The target was ribose 5-phosphate isomerase B from Eubacteriales.

Target sequence: MKLAVGSDQAGYELKEKVKAYLLEKGHEVEDLGTTDVQAPLPYFEAAHNVCCRIREGGAERGFLICGTGAGMCIHANKHQGIFAVVSESVYSARLCRIINDANVLTFGSRIVPADMAYEMADVFIKTEFIEGMGLERAEHLMGQQQRYLELERSFGKGAADKEVGHEIQR

Starting nanobody, numbered sequentially along the chain: EVQLVESGGGLVQPGGSLRLSCAASGGTSRRNIWGWFRQAPGKEREFVAAIYLEFGAKAYADSVKGRFTISADNSKNTAYLQMNSLKPEDTAVYYCAKYVSGPYVDWGQGTLVTVSS

Folding the sequences together gives this model.
């Protein structure tokens, strides 16, 4: 799978371990955050770079790691079509794929040990939206997602609406 | 990467039916969501229907629920939209789309549906 990763300084060491793990598993991994600990990126730049790569279609899913993961999740969700979830467990990393179709997983180096981060990454990659749901529940979740995407498109402002003549690729 | 070709549009009387087809070529064989969207003159593109192939789950816009049916045939790499009880407000260019996980969508060229007496 084509993946994007990023961290700030606080998330750097855990991000390096997760990146190495994902590469060993045969994924394509692009690092768009801190790649030199002596010249770190702030968390919001790393989040922006990863989210833009996903919105461009250059990566399918992203991982963003900082001290707690919260700032990464907040900033990532400012991007249209990004469904970011901060997670501290394998359980929530799986369910945010099934229920929410999350495309960005965020977590904290102060909270999540590397072995759990590997499991979280694995389930986030291999779990599909609506997986294991009964048909009626799956149809409900799909309907809710389409309603949300329509609503999200309406968040645009008048000044931004002058560029609405071409569709943002989603 | 994925090429989508819609067909089956045309002129139909109110209360009539049409079946739209969307054939895909190229691209990935990963899990895909097919969608149908439409755009009336002077309006924004709006959602019509979606299907998740692996699970057979379907979603519809409220305006078409009970009148339109989405389906797909994996062996033909084709999605369908059966449109029944057509109304003048259903007049639009209909686009098929193929979802990749997250916000990424590939579009077809569109097929015109006109519902008028």
């Amino acid at each position: 799978m084509k993946l994007a990763v990023g961290s700030d300084q606080a998330g750097y060491e855990l991000k390096e371990k997760v990146k190495a793990y994902l590469l060993e598993k045969g994924h394509e991994v692009e690092d768009l955050g801190t790649t030199d600990v002596q010249a770190p990126l702030p968390y919001f730049e790393a989040a922006h770079n990863v989210c833009c790569r996903i919105r461009e279609g250059g990566a399918e899913r992203g991982f963003l790691i900082c001290g707690t993961g919260a700032g990464m999740c907040i900033h990532a969700n400012k991007h249209q079509g990004i469904f970011a979830v901060v997670s501290e467990s394998v359980y929530s990393a799986r369910l945010c794929r099934i229920i929410n179709d999350a495309n960005v997983l965020t977590f904290g180096s102060r909270i999540v040990p590397a072995d759990m981060a590997y499991e979280m990454a694995d389930v986030f990659i291999k779990t599909e939206f609506i997986e294991g749901m009964g048909l009626e529940r799956a149809e409900h979740l799909m309907g809710q997602q389409q309603r949300y995407l329509e609503l999200e498109r309406s968040f645009g402002k008048g000044a931004a609406d002058k560029e609405v003549g071409h569709e943002i690729q989603r | 990467e994925v090429q989508l070709v819609e067909s089956g549009g045309g002129l139909v009387q109110p209360g009539g039916s049409l079946r739209l087809s969307c054939a895909a070529s190229g691209g990935t064989s990963r899990r895909n969501i097919w969608g149908w969207f439409r755009q009336a003159p002077g309006k924004e593109r709006e959602f019509v229907a979606a299907i998740y192939l692996e699970f057979g789950a379907k979603a519809y816009a409220d305006s078409v629920k009970g009148r339109f049916t989405i389906s797909a045939d994996n062996s033909k790499n084709t999605a369908y939209l059966q449109m029944n009880s057509l109304k003048p407000e259903d007049t639009a260019v209909y686009y098929c789309a193929k979802y990749v996980s997250g916000p990424y969508v590939d579009w077809g060229q569109g097929t015109l549906v006109t519902v008028s007496s």

All structures and binding effects here were computed from models of the complex, and none was measured.

## Design 1: Y52K, G56S, S101T

In the binder's CDR2, Tyr52 rested against target Phe129, Ile130 and Met142, while Gly56 grazed Leu135 and Glu139. Ser101 in CDR3 lay against target Glu60. The triple variant showed essentially unchanged predicted binding, so the starting sequence remained the parent.

Lys52 kept the Ile130 and Met142 contacts and traded Phe129 for a salt bridge to target Glu128, and Thr101 hydrogen-bonded to target Asp101. Gains and losses may have cancelled.

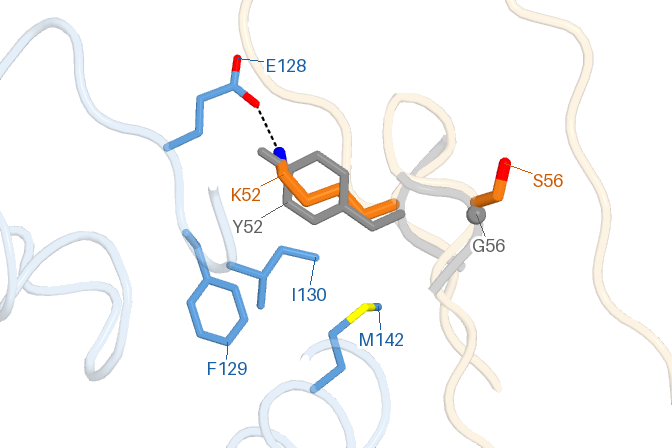
Y52K and G56S near target Glu128, Phe129, Ile130 and Met142, with old side chains gray, new ones orange and target residues blue. Here and below, any dashes link polar atoms that lie close in one sampled model; some don't hold up in repeat predictions, and the text doesn't count them.

## Design 2: R31G

Arg31 in the binder's CDR1 only brushed target Glu128. The complex bearing R31G was predicted to be far looser than with the parent sequence, and the mutation was dropped.

The binder could no longer be placed reliably. So faint a contact hardly explains that, but glycine's flexibility may have unsettled the loop.

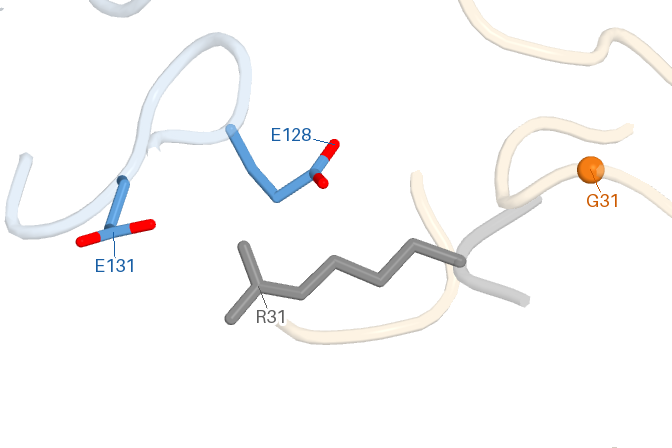
R31G, laid onto the parent's pose, with target Glu128 and Glu131.

## Design 3: R31K

Lysine replaced the same arginine at the edge of target Glu128, preserving its charge. Computationally, this binder bound unfavorably compared with the parent sequence, which was kept.

Lys31 found no stable partner, although binder Pro103 gained contact with target Arg55. Positive charge alone apparently could not reproduce arginine's contribution.

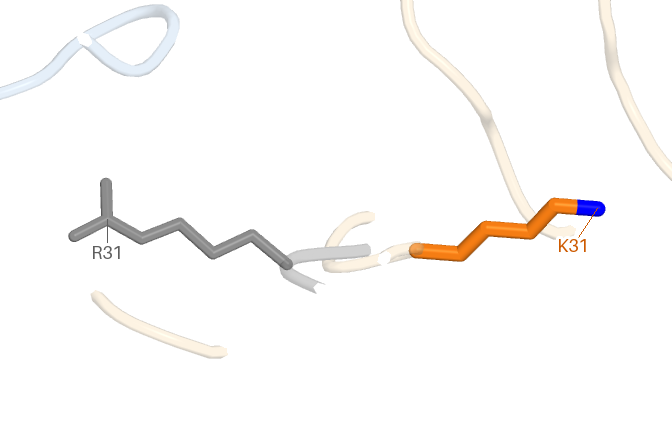
R31K, with the old binder laid onto the new pose and no target residue close enough to draw.

## Design 4: A59H

Binder Ala59 in CDR2 sat against Met142 on a target helix. The A59H variant showed reduced predicted binding and was discarded.

His59 lay against target Gly143 and Gln146 instead. Binder Tyr99 switched its hydrogen bond from target Gln146 to Asp101, and binder Tyr52 gained one to the target's Phe129 backbone. The ring was probably too large for alanine's snug spot.

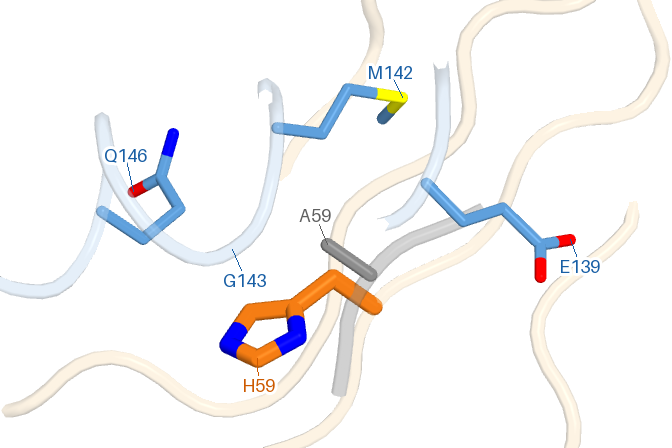
A59H beside target Met142, Gly143 and Gln146.

## Design 5: Y52F, K58Y, S101D

Binder Tyr52 covered target Phe129, Ile130 and Met142, Lys58 skimmed Glu139 and Met142, and Ser101 touched Glu60. The modelled complex was likely much looser than with the parent sequence, so nothing was retained.

No dependable pose emerged. An aspartate near target Glu60 could have been repelled, but the loss cannot be assigned to any one mutation.

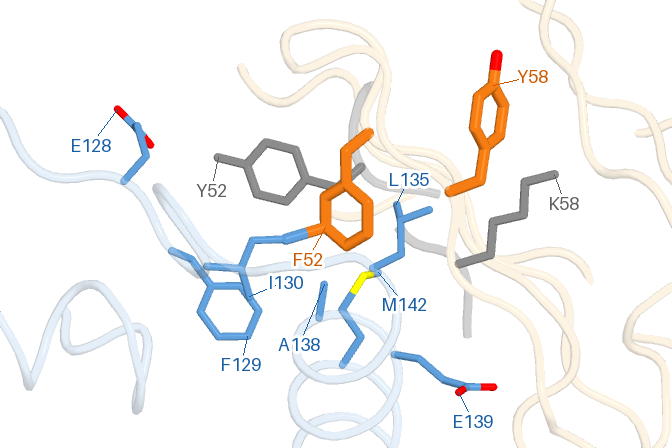
Y52F and K58Y with target Phe129, Ile130, Glu139 and Met142.

## Design 6: I51W, Y104Q, V105W

Binder Ile51 in CDR2 just reached target Met142, while Tyr104 and Val105 in CDR3 had no consistent contacts. Computationally, the variant bound less well than the parent sequence and was set aside.

Trp51 still only grazed target Met142, Gln104 brushed Ile54 and Arg55, and Trp105 brushed Gln146. Binder Tyr99 again left target Gln146 for Asp101. The tryptophans seemed to add bulk without useful packing.

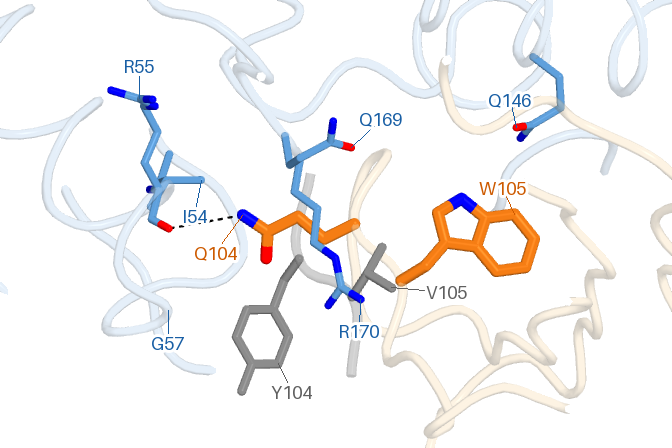
Y104Q and V105W near target Ile54, Arg55 and Gln146.

## Design 7: R31E, I51M, Y99I

Binder Arg31 and Ile51 lightly touched target Glu128 and Met142, respectively, and Tyr99 in CDR3 hydrogen-bonded to target Gln146. The variant showed sharply reduced predicted binding and was dropped.

Its placement was uncertain. Isoleucine cannot make tyrosine's hydrogen bond, and Glu31 would bring negative charge toward target Glu128, so either may have contributed.

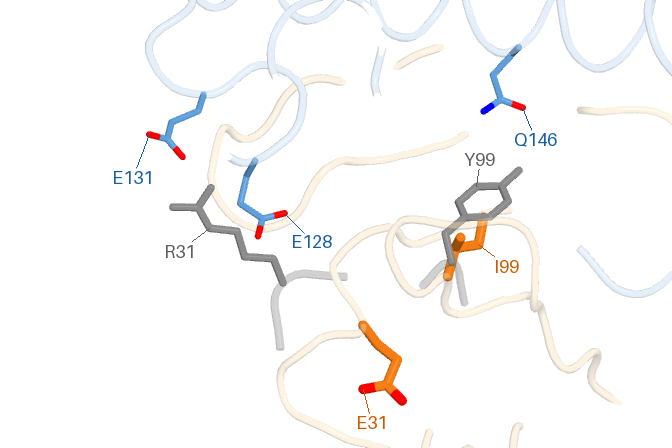
R31E and Y99I, laid onto the parent's pose, with target Glu128, Glu131 and Gln146.

## Design 8: E54K

Glu54 in the binder's CDR2 had no lasting contact with the target. The complex bearing E54K was predicted to be tighter, and this variant became the parent sequence.

Lys54 only just reached target Glu128, so the likely benefit was electrostatic: a positive charge replaced a negative one near an acidic loop. In this model, binder Arg31 also formed a salt bridge with target Asp101, and binder Tyr52 hydrogen-bonded to target Glu128.

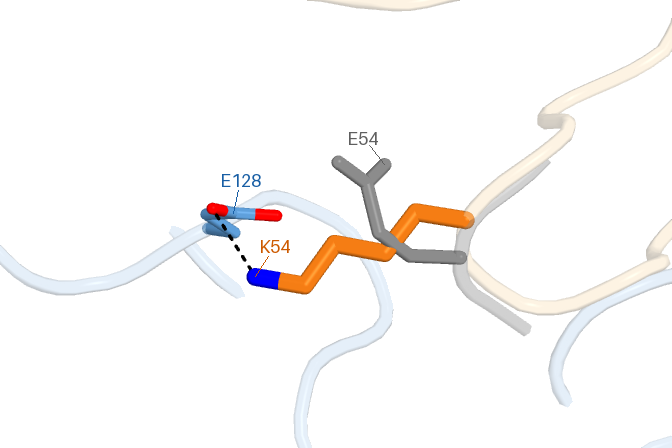
E54K with target Glu128.

## Design 9: A57G, S101T, Y104F

Binder Ala57 in CDR2 rested on target Ala138, Ser101 touched Glu60 and hydrogen-bonded to its backbone, and Tyr104 grazed Ile54 and Arg55. Computationally, the variant bound far less well than the parent sequence, which stayed in place.

No trustworthy pose was found. S101T had been tolerated in Design 1, so losing alanine's packing or tyrosine's hydroxyl may have mattered more, though neither was tested alone.

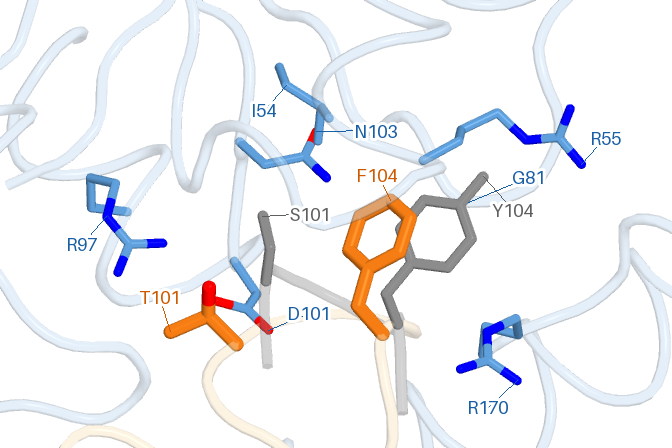
Y104F and S101T with target Ile54, Arg55, Asp101 and Asn103.

## Design 10: Y52M, G56M, A59E

Binder Tyr52 combined its hydrogen bond to target Glu128 with packing against Phe129, Ile130 and Met142. Gly56 skimmed target Leu135 and Glu139, and Ala59 contacted Met142. The variant showed greatly reduced predicted binding and was not kept.

The model settled on no clear arrangement. Enlarging two small residues may have crowded the target helix, with the new glutamate adding charge near target Glu139.

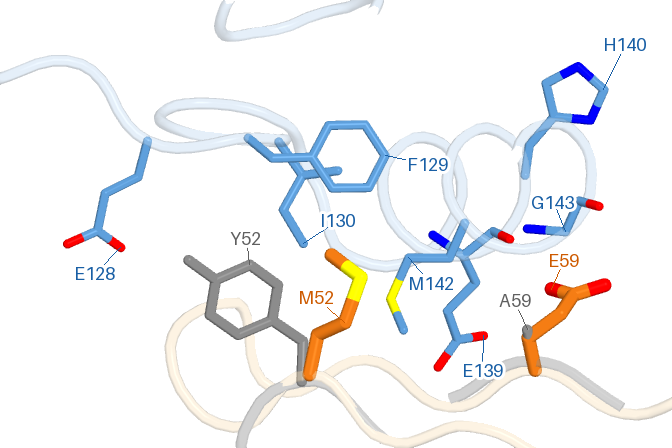
Y52M and A59E, laid onto the parent's pose, with target Glu128, Ile130, Glu139 and Met142.

## Design 11: Y52P, A57V, Y99L

Binder Tyr52 held the same contacts, Ala57 lay on target Ala138, and Tyr99 hydrogen-bonded to Gln146. The predicted complex was much looser than with the parent sequence, and the mutations were discarded.

Again the pose was unreliable. Two hydrogen-bonding side chains were gone and proline may have distorted CDR2, but these effects could not be separated.

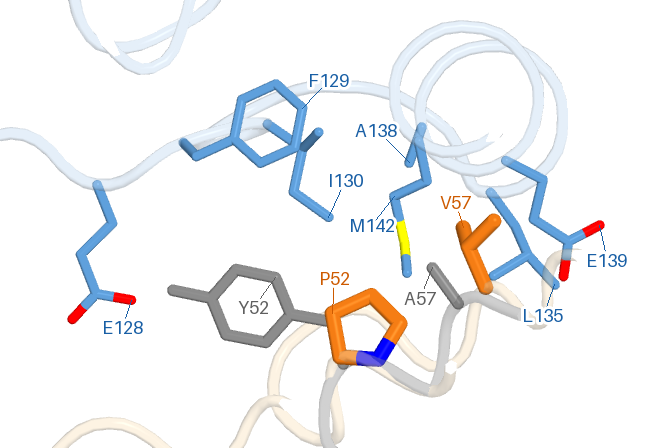
Y52P and A57V, laid onto the parent's pose, with target Phe129, Ile130, Ala138 and Met142.

## Design 12: R31P

In the current parent, binder Arg31 formed a salt bridge with target Asp101. Computationally, the binder carrying R31P bound comparably to the parent sequence, so arginine stayed.

Pro31 made no persistent contact, suggesting that the bridge was dispensable. Proline's rigidity may have supported the loop where glycine and lysine had not, although those were tested before E54K.

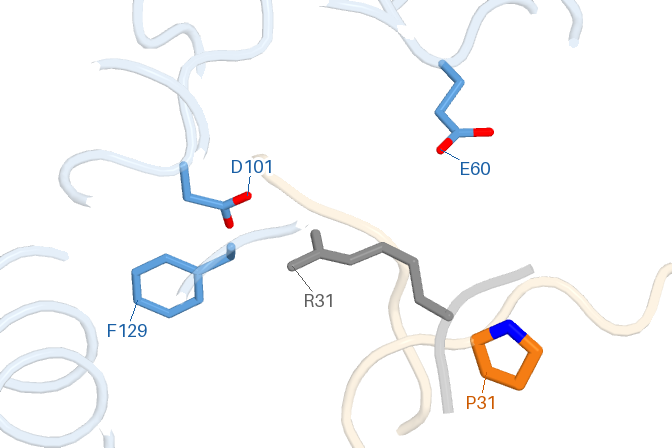
R31P with target Glu60, Asp101 and Phe129.

## Design 13: R31V, Y52F, Y104P

Binder Arg31 paired with target Asp101, Tyr52 bonded to Glu128 while covering the hydrophobic patch beside it, and Tyr104 brushed Ile54 and Arg55. The variant showed far weaker predicted binding and was dropped.

It could not be positioned with confidence. Phenylalanine lacks the hydroxyl for the Glu128 bond, but the changes in CDR1 and CDR3 could equally have been responsible.

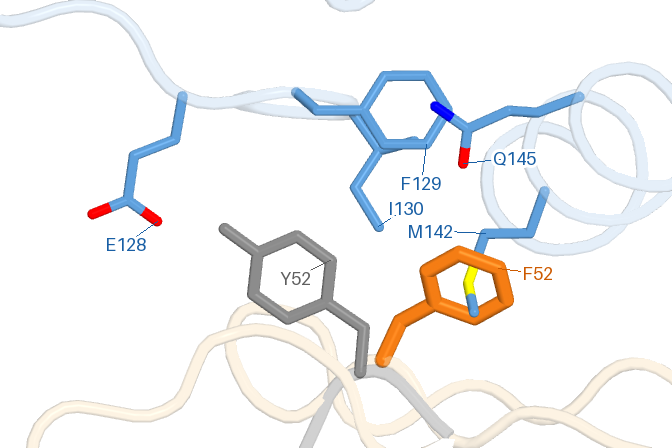
Y52F, laid onto the parent's pose, with target Glu128, Phe129, Ile130 and Met142.

## Design 14: F55Y, Y99R, G102L

Binder Phe55 in CDR2 lay against target Glu128, Ile130 and Glu131. In CDR3, Tyr99 hydrogen-bonded to target Gln146, and Gly102 scarcely reached Asp101 and Asn103. The modelled complex was likely tighter than with the parent sequence, and all three mutations joined E54K in the new parent.

Tyr55 kept target Ile130 and hydrogen-bonded to Glu128. Arg99 formed a salt bridge with target Asp101 and a hydrogen bond to Gln145. Leu102 nestled against target Phe83, Asp101 and Gln145, with its backbone bonding to Asn103.

Elsewhere, binder Ser101 gained a hydrogen bond to target Arg61 and binder Val105 reached target Gly57. The Arg31 bridge to target Asp101, the Ser101 bond to the target's Glu60 backbone and binder Pro103's contact with target Gly81 were lost. Better charge pairing and fuller packing probably outweighed these losses, though no single mutation can be credited.

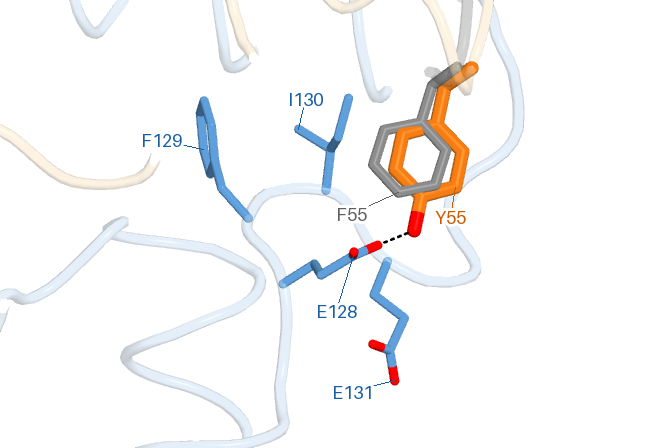
F55Y with target Glu128, Ile130 and Glu131.

## Design 15: Y52M, Y55K, A59N

Binder Tyr52 covered target Phe129, Ile130 and Met142, Tyr55 bonded to Glu128 and touched Ile130, and Ala59 sat on Met142. Computationally, the variant bound unfavorably compared with the parent sequence and was set aside.

Met52 traded target Phe129 for Glu128, Lys55 turned from Glu128 to the Met133 backbone, and Asn59 stayed on Met142. Binder framework Phe47 lost a backbone hydrogen bond to target Glu150. The flexible chains may have fitted less closely than the two rings.

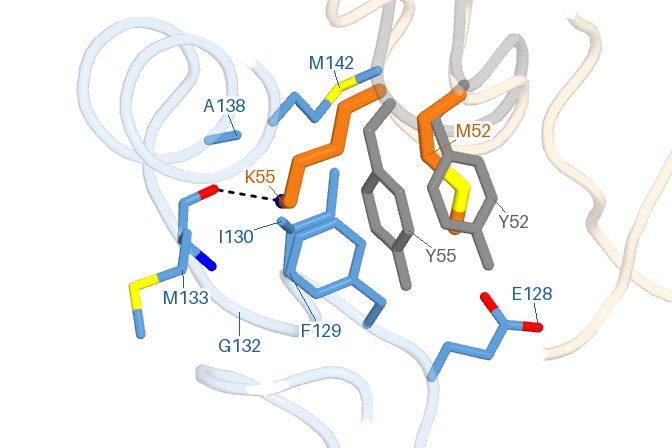
Y55K and Y52M with target Glu128, Phe129, Ile130, Met133 and Met142.

## Design 16: Y52Q, K54W, K58T

Binder Tyr52 occupied its usual patch, Lys54 now formed a salt bridge with target Glu128, and the Lys58 backbone bonded to target Glu139. The variant showed reduced predicted binding, leaving the parent sequence unchanged.

Gln52 lost target Phe129 and Trp54 found no stable partner. Binder Tyr55 and Phe47 also lost their bonds to target Glu128 and Glu150, respectively. An extra hydrogen bond from Thr58 to target Glu139 apparently could not compensate.

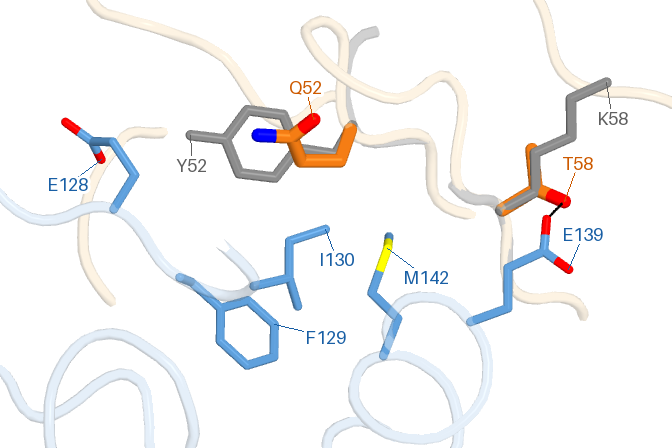
Y52Q and K58T with target Glu128, Phe129, Ile130, Glu139 and Met142.

## The resulting binder

Design 14, carrying E54K, F55Y, Y99R and G102L, was the best overall. Its predicted binding was far better than the starting nanobody's, although the modelled interface was only moderately confident.

Final sequence: EVQLVESGGGLVQPGGSLRLSCAASGGTSRRNIWGWFRQAPGKEREFVAAIYLKYGAKAYADSVKGRFTISADNSKNTAYLQMNSLKPEDTAVYYCAKRVSLPYVDWGQGTLVTVSS

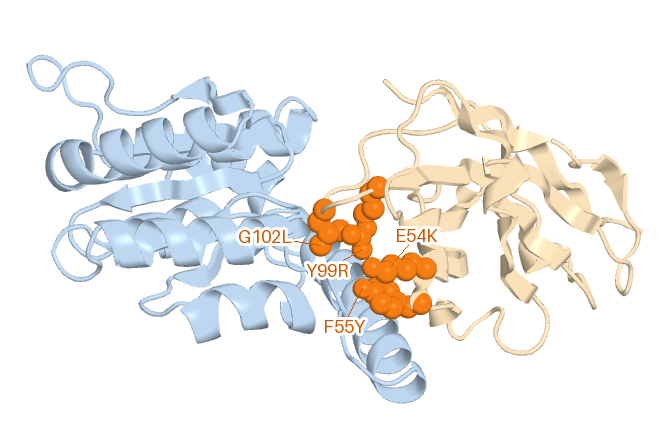
The whole complex, with the target pale blue, the binder pale orange and the mutated side chains as orange spheres.

The predictions favored positive charges and hydrogen-bond donors facing this target's acidic residues. Binder Arg31, Lys54 and Tyr55 converged on target Glu128, Arg30 and Ser101 met target Glu60, and Arg99 paired with target Asp101. Of the four retained mutations, only E54K was shown to help by itself in the models.

Hydrophobic contacts completed the interface, with binder Tyr52 over target Phe129, Ile130 and Met142, Leu102 against target Phe83, and framework Phe47 on target Gln146. No design replacing Tyr52 came out ahead, although all carried other mutations and one with lysine there broke even.

The models also favored keeping binder positions 57 and 59 small where they met the target helix, with the clearest evidence at 59. They argued against glycine or lysine at binder position 31, extra bulk that found nothing to pack against, and acidic side chains facing the target's glutamates.